Recognition of an MPN domain-containing protein by a nanobody

A surface that mixes exposed hydrocarbon with acidic groups poses a double problem: a binder must cover the nonpolar parts without stripping water from charges it cannot compensate. The target here, an MPN domain-containing protein from Chloroflexota, presents such a surface to a nanobody. All structures and binding outcomes below come from a model's predictions, and none has been measured in an experiment.

Target sequence: MEKIEIGREDHQAMLEQLQAAYPLEACGIMAGKGSLVERLYPVDNQLKSPHAYKMEPNQQLKALLDLEEKGWEMLAIYHSHPMGPDVPSSLDVAQATYPDAAHVIVSLRDRQRPSVRAFQILGEVIVEIPYYLV

Starting nanobody: EVQLVESGGGLVQPGGSLTLSCAASGFTFSEYNMAWYRQAPGKKRELVAFIFSNSYALYMDSVKGRFTISRDNAKNSVYLQMNSLRAEDTAVYYCAASKRLLKDQSWGQGTLVTVSS

Modelled complex:
Amino acid sequence: MEKIEIGREDHQAMLEQLQAAYPLEACGIMAGKGSLVERLYPVDNQLKSPHAYKMEPNQQLKALLDLEEKGWEMLAIYHSHPMGPDVPSSLDVAQATYPDAAHVIVSLRDRQRPSVRAFQILGEVIVEIPYYLV
Amino acid sequence: EVQLVESGGGLVQPGGSLTLSCAASGFTFSEYNMAWYRQAPGKKRELVAFIFSNSYALYMDSVKGRFTISRDNAKNSVYLQMNSLRAEDTAVYYCAASKRLLKDQSWGQGTLVTVSS
């Protein structure tokens, strides 16, 4: 994955979901083709924690089945850091299980100006990739 | 070449239990995600359970709480423990492997499970 491209409406919907869960971490899946996000799948954070997330397994599986049916791929997993930085945590790196998918981190340390960044996580190696509004 | 060999299918009464096994070879098993699918007569093949290379497991609603997928990377094997079996669980069960999520699956030959009085 060399970049993420997302429409302004989907980008805003993601931010609204993540802001609504503050101060807890929230998460979801970005699905689409190539680098273009076609749909968001918000997924409940099973941990209900401000410091960690785990996608609710049933919703995660339903999202994966739906995106496969539509001919899409999981382009990214997104989640918020309500009080943390806009980079992957050591826990995010340790629990990365999708080498082909990007990780989109949204920091809400400044809730009026959320920071959104995208990364590839390859083992312990973190590489930032462009995140474009299209 | 990827090879997957399912075993453990058979006839069982409703409410009974059965364990399916899938022996894998020809690839680096610990790098692959594994799954069980099933196909009932006249129906499409459907996912039953999925297990990531790190052993995190996901289940379809129809089997959640009754079935358990597990893997043993030292034995290159994946298992499906099926409890509280019902007539609607009757199907040919297939083991599948992929380095991707639900794409580019390699398939086993299948093992028949029949749940009947």

Numbering is sequential along each chain and follows no antibody scheme. The target's site comprises a helix bearing L61, L64, L65 and E68, a strand bearing E73 and M74, and a loop running from A96 to D100. Each design makes substitutions in the current lead, which is initially the starting nanobody.

1. F52T replaces a CDR2 phenylalanine that rests against target T97 and Y98. The binder with F52T is expected to bind less avidly than the current lead. No reliable pose emerges, but at this stage the interface may depend on the ring's bulk.

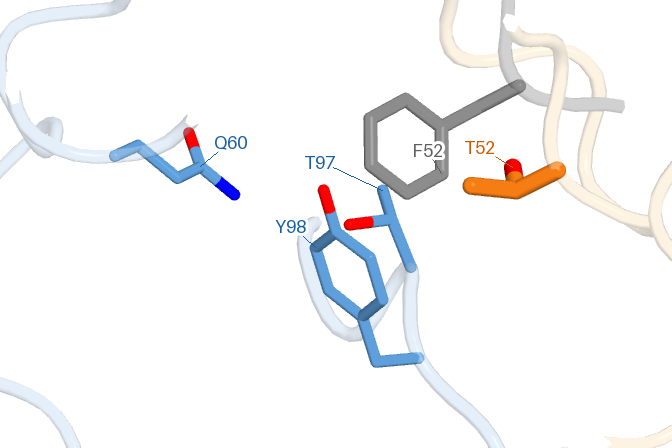
F52T beside target Q60, T97 and Y98, with the old side chain gray, the new one orange and target residues blue. Throughout, dashed lines are the polar contacts of just the one model drawn; the text goes by what most predictions agree on, which may be fewer bonds.

2. L102K puts lysine in place of a CDR3 leucine that touches target L64 and E68. Predicted binding goes down, and the binder cannot be placed with confidence. The nearby acid apparently does not compensate for bringing a charge up to L64.

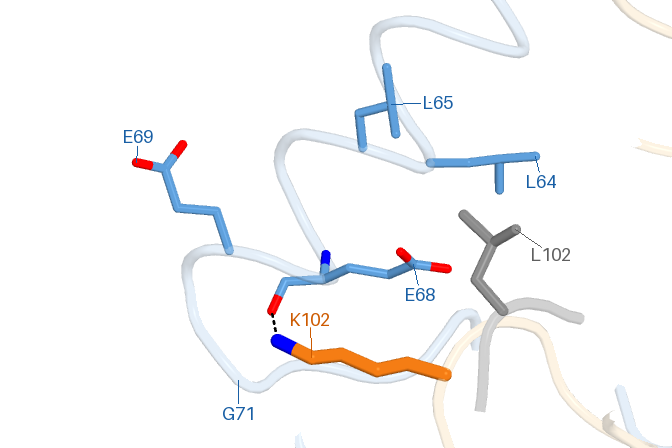
L102K with target L64, L65 and E68.

3. L102I changes the branching of the same leucine beside target L64 and E68. Computed affinity is similar to that of the current lead, which is kept. The pose is uncertain, though retaining a hydrocarbon side chain may suffice in this setting.

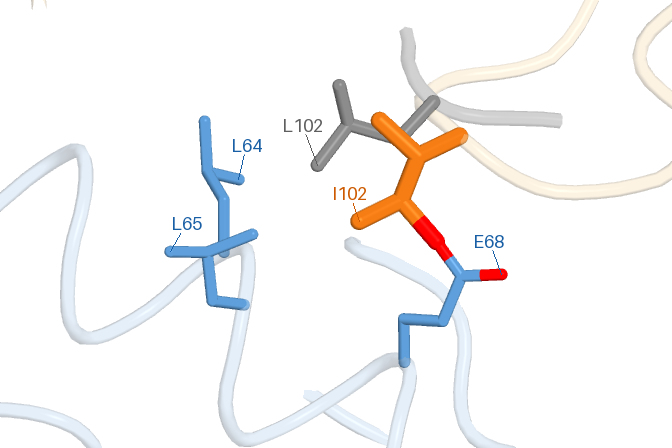
L102I with target L64, L65 and E68.

4. K103I removes a CDR3 lysine that lies against target E68 and E73, forms a salt bridge with E68 and hydrogen-bonds to the W72 backbone. Modeling suggests that the binder loses affinity. The new contacts are unresolved, but an isoleucine side chain can supply neither polar interaction.

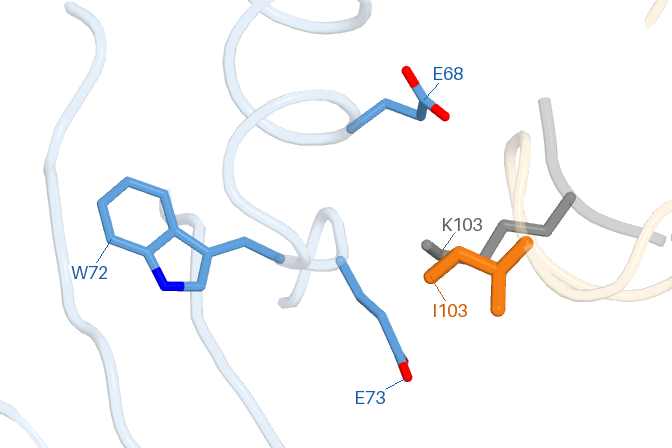
K103I with target E68, W72 and E73.

5. K103Y exchanges that lysine, the partner of target E68, W72 and E73, for an aromatic residue. The substitution makes predicted binding weaker, again without a dependable pose. Since tyrosine can donate a hydrogen bond, the missing feature may be lysine's charge or flexibility.

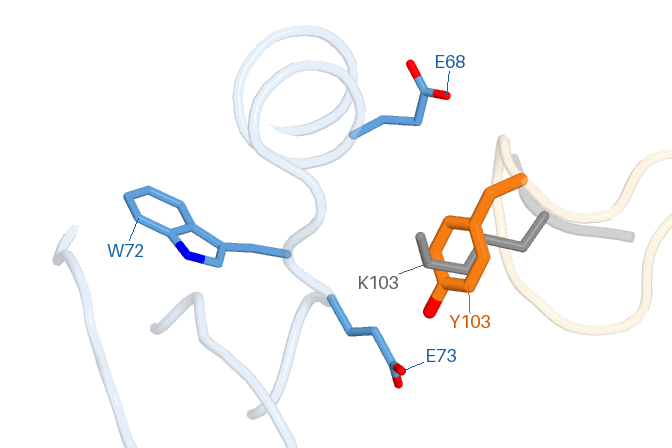
K103Y with target E68, W72 and E73.

6. N33Y enlarges a CDR1 asparagine that has no persistent contact with the target. By prediction, it leaves the binder holding far more tightly, and this design becomes the current lead. Y33 only grazes target P99, too little contact to explain so large a gain.

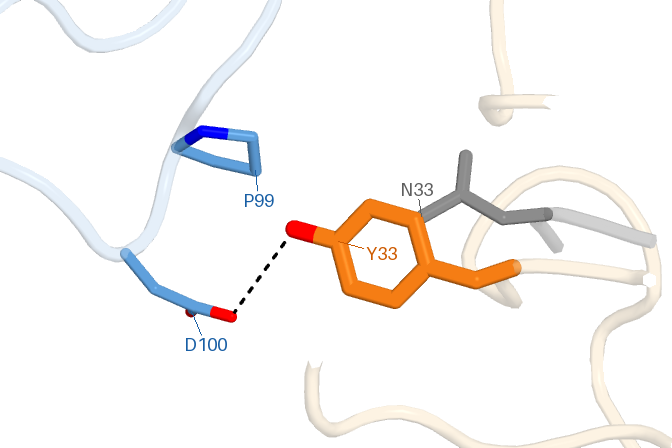
N33Y with target P99 and D100.

7. L58F/K103R alters a CDR2 leucine seated against target P57, Q60 and L61, and the lysine that meets target E68, E73 and the W72 backbone. This binder is expected to bind far less avidly than the current lead. It has no trustworthy pose. Phenylalanine might crowd the helix, but the effects of the two substitutions cannot be separated.

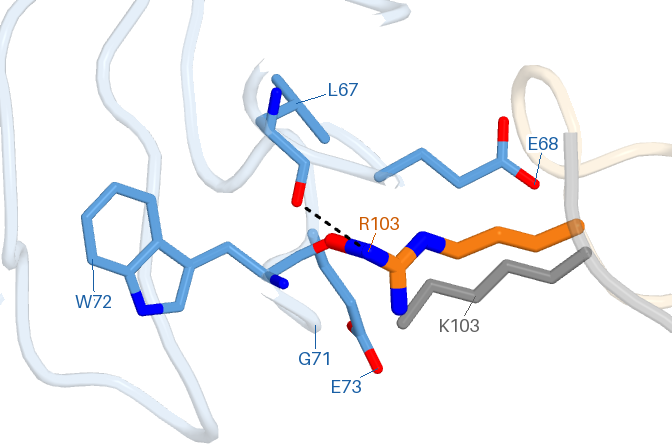
K103R with target E68, G71, W72 and E73.

8. L102I is now made alongside Y33, in a lead where the leucine leans on target L64. Predicted binding goes down sharply, and no clear pose results. Set against design 3, this suggests that side-chain shape at 102 matters more once the rest of the interface fits better.

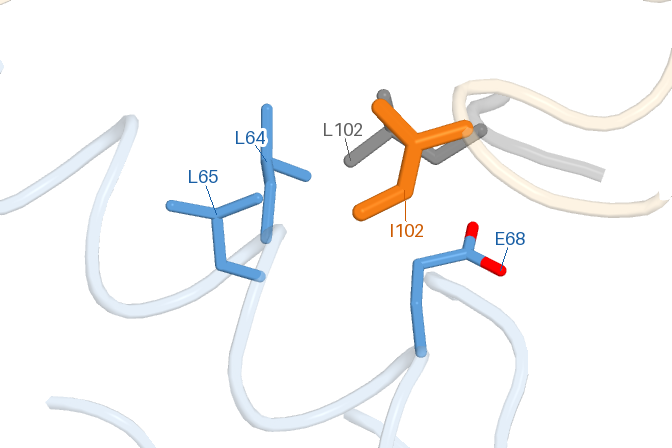
L102I beside target L64, L65 and E68.

9. Y56V/K103R replaces a CDR2 tyrosine hydrogen-bonded to target Q60, together with the lysine beside target E68, W72 and E73. Computed affinity is far lower than the current lead's. V56 touches target T97, while R103 forms a salt bridge with E68 and hydrogen bonds to the G71 and W72 backbone. Losing the Q60 bond may contribute, although neither substitution is tested alone.

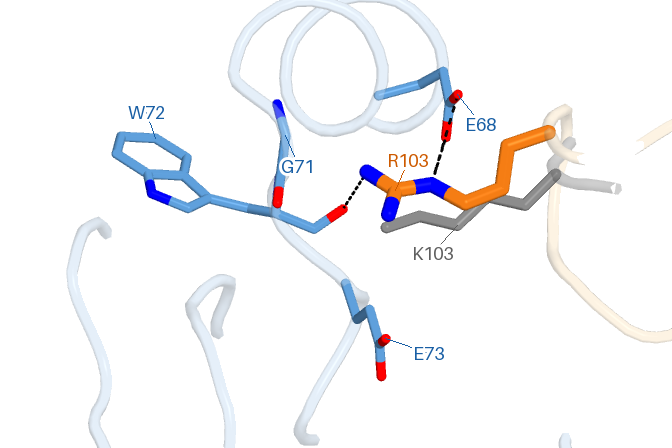
K103R beside target E68, G71, W72 and E73.

10. Y59G/K99R changes two peripheral residues: binder Y59 brushes target N58 and L61, and binder K99 just reaches target D100. Modeling suggests a loss of affinity. G59 and R99 keep faint contacts with L61 and D100, respectively, so the contacts offer little explanation. Glycine may loosen the CDR2 backbone.

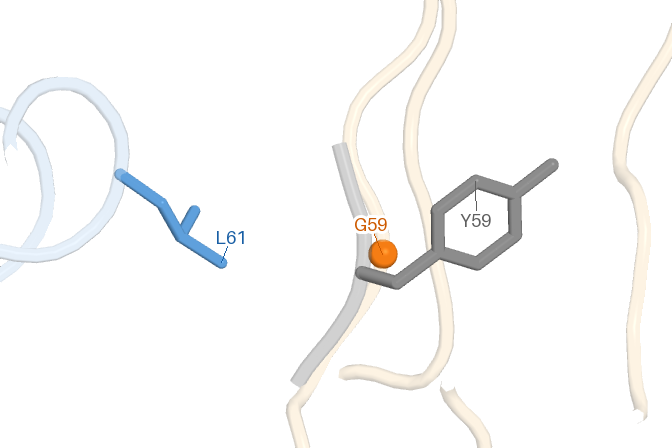
Y59G with target L61.

11. Y33E/Y56V removes two binder tyrosines, one skimming target P99 and the other bonded to target Q60. The pair makes predicted binding much weaker and leaves the pose undetermined. Repulsion between E33 and target D100 is one plausible cause, and the loss of either ring is another.

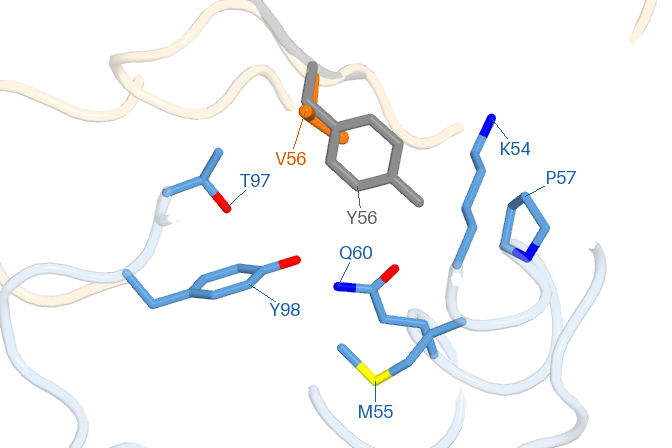
Y56V, laid onto the earlier design's pose, with target K54, Q60, T97 and Y98.

12. Y33T/L102I puts beta-branched residues in place of the tyrosine near target P99 and the leucine on target L64. The binder is predicted to hold far less tightly. T33 makes no lasting contact, I102 meets target E68 instead of L64, and binder L58 loses its contact with target L61. Design 8 suggests that L102I alone could account for a large loss.

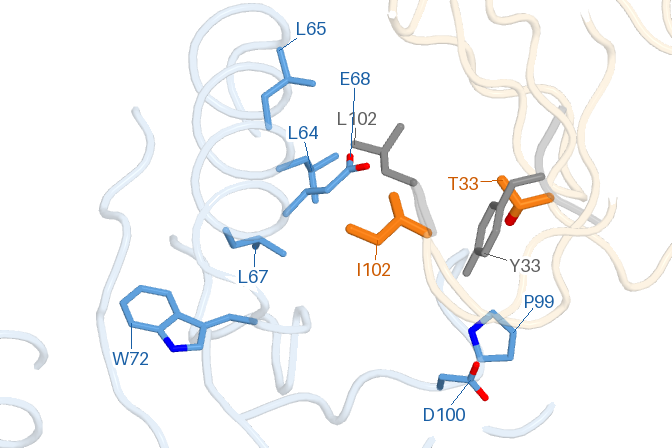
Y33T/L102I with target L64, E68, P99 and D100.

13. Y33H substitutes a smaller, more polar ring for the tyrosine that lightly touches target P99. The binder with Y33H is expected to bind less avidly than the current lead. H33 makes glancing contact with target T97, and binder Y56 loses its hydrogen bond to target Q60. The larger tyrosine may help seat the neighboring CDR2.

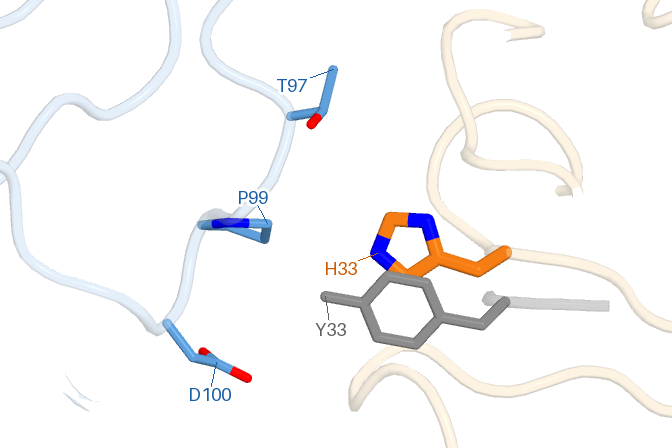
Y33H with target T97, P99 and D100.

14. R100K/L101V shortens adjacent CDR3 residues, an arginine paired with target E73 and a leucine against target L64. Predicted binding goes up, and both substitutions join N33Y in the current lead. K100 keeps the salt bridge and lies along E73, while V101 contacts both L64 and M74. Binder Y33 gains contact with target D100, although binder K103 loses its bond to the W72 backbone. Smaller side chains may let CDR3 settle closer, but neither can be credited separately.

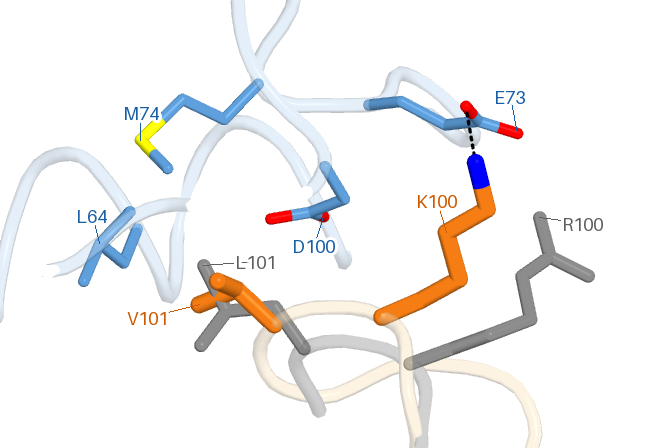
R100K/L101V with target L64, E73, M74 and D100.

15. F52T is applied to this new lead, where the phenylalanine still rests on target T97 and Y98. Computed affinity is higher, and the design becomes the current lead. T52 retains both contacts and adds a hydrogen bond to T97. Binder Y33 and F50 close on target Y98, and binder N54 bonds to the target's A96 backbone, while binder Y56 and L102 part from target K54 and E68, respectively. The contrast with design 1 suggests that threonine pays off only when the changes in the other loops support the pose.

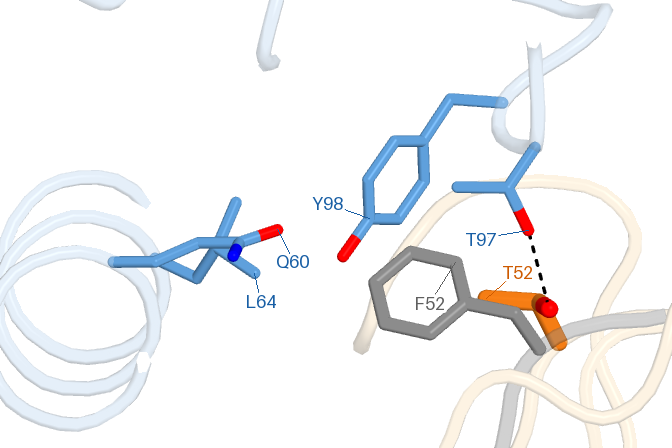
F52T with target Q60, L64, T97 and Y98.

16. L102D introduces an acid where leucine now covers target L64 and L65. Modeling suggests that the binder loses much of its affinity. D102 sits against the like-charged target E68. Binder T52 and N54 lose their hydrogen bonds to target T97, and binder K100 no longer lies along target E73, though K103 gains a salt bridge there. Repulsion and lost hydrophobic contact probably both contribute.

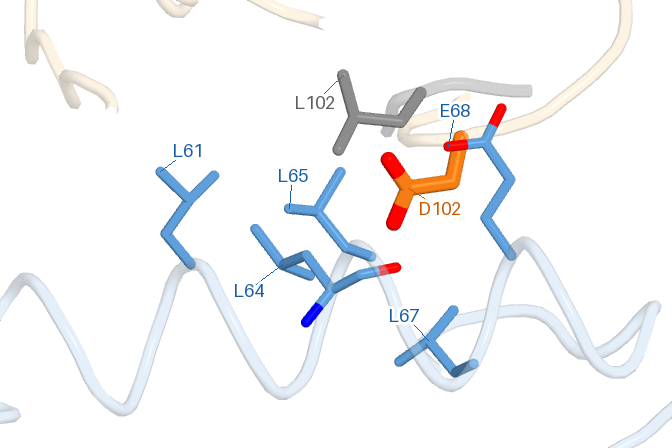
L102D with target L64, L65 and E68.

17. L102N replaces the same leucine on target L64 and L65 with a neutral amide. The substitution makes predicted binding far weaker. N102 contacts target E68, and the T52 and N54 bonds to target T97 again disappear, although binder L47 gains contact with target L65. Because a neutral residue also fares badly, lost hydrophobic contact is the likely common cause.

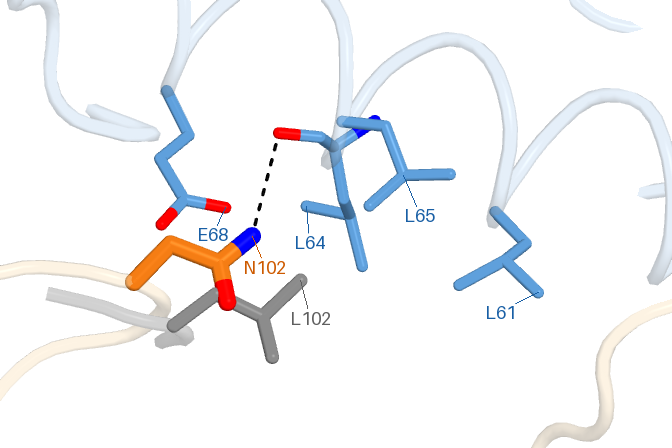
L102N with target L61, L64, L65 and E68.

18. Y33H/K103R changes a tyrosine that now lies against target Y98 and D100, hydrogen-bonding to the latter, and a lysine resting on target E73. By prediction, the pair leaves the binder holding less tightly. H33 keeps the D100 bond but not the Y98 contact. R103 touches target W72 and E73 and bonds to the G71 and W72 backbone, while binder T52 and N54 lose their bonds to target T97. Histidine may explain the decline, as in design 13, but arginine's share is unknown.

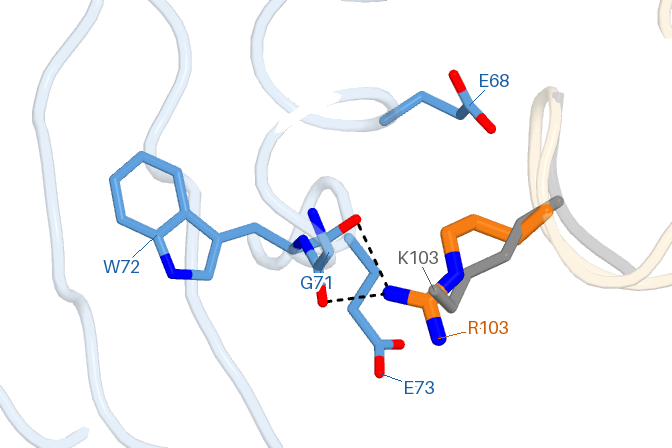
K103R near target E68, G71, W72 and E73.

The best design overall is design 15, carrying N33Y/F52T/R100K/L101V. It is predicted to bind far better than the starting nanobody, and its interface is modeled with confidence.

Final sequence: EVQLVESGGGLVQPGGSLTLSCAASGFTFSEYYMAWYRQAPGKKRELVAFITSNSYALYMDSVKGRFTISRDNAKNSVYLQMNSLRAEDTAVYYCAASKKVLKDQSWGQGTLVTVSS

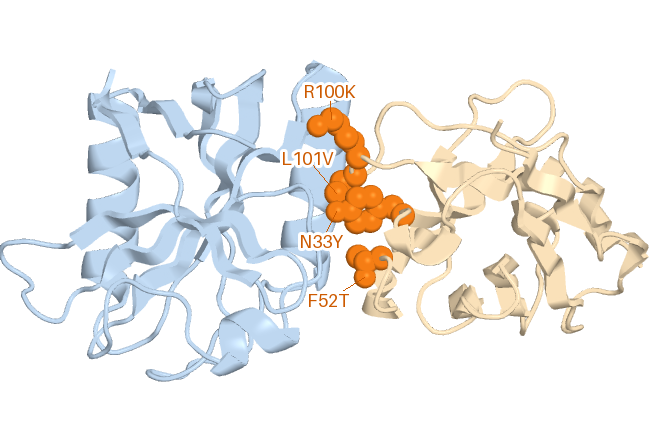
The whole final complex, with the target pale blue, the binder pale orange and the side chains that differ from the start as orange spheres.

Against the target's loop, the predictions favor tyrosine at binder position 33, where it reaches Y98 and D100. Binder T52 and N54 supply hydrogen bonds to target T97, but threonine is favored over phenylalanine only in the lead that already carries Y33, K100 and V101. Against the target's helix, they favor nonpolar side chains of matching shape, above all binder L102 on L64 and L65, with V101 beside it. Binder L58 and Y56 also meet this helix, though neither is varied alone. Facing target E73, the preferred design has lysines at 100 and 103.

The predictions argue against charged or polar residues at binder position 102, and even isoleucine once Y33 is present. They also disfavor histidine at 33 and isoleucine or tyrosine at 103. Every combination containing K103R is predicted to bind worse, even where the arginine adds hydrogen bonds, so a new contact is best judged together with what the rest of the interface gives up.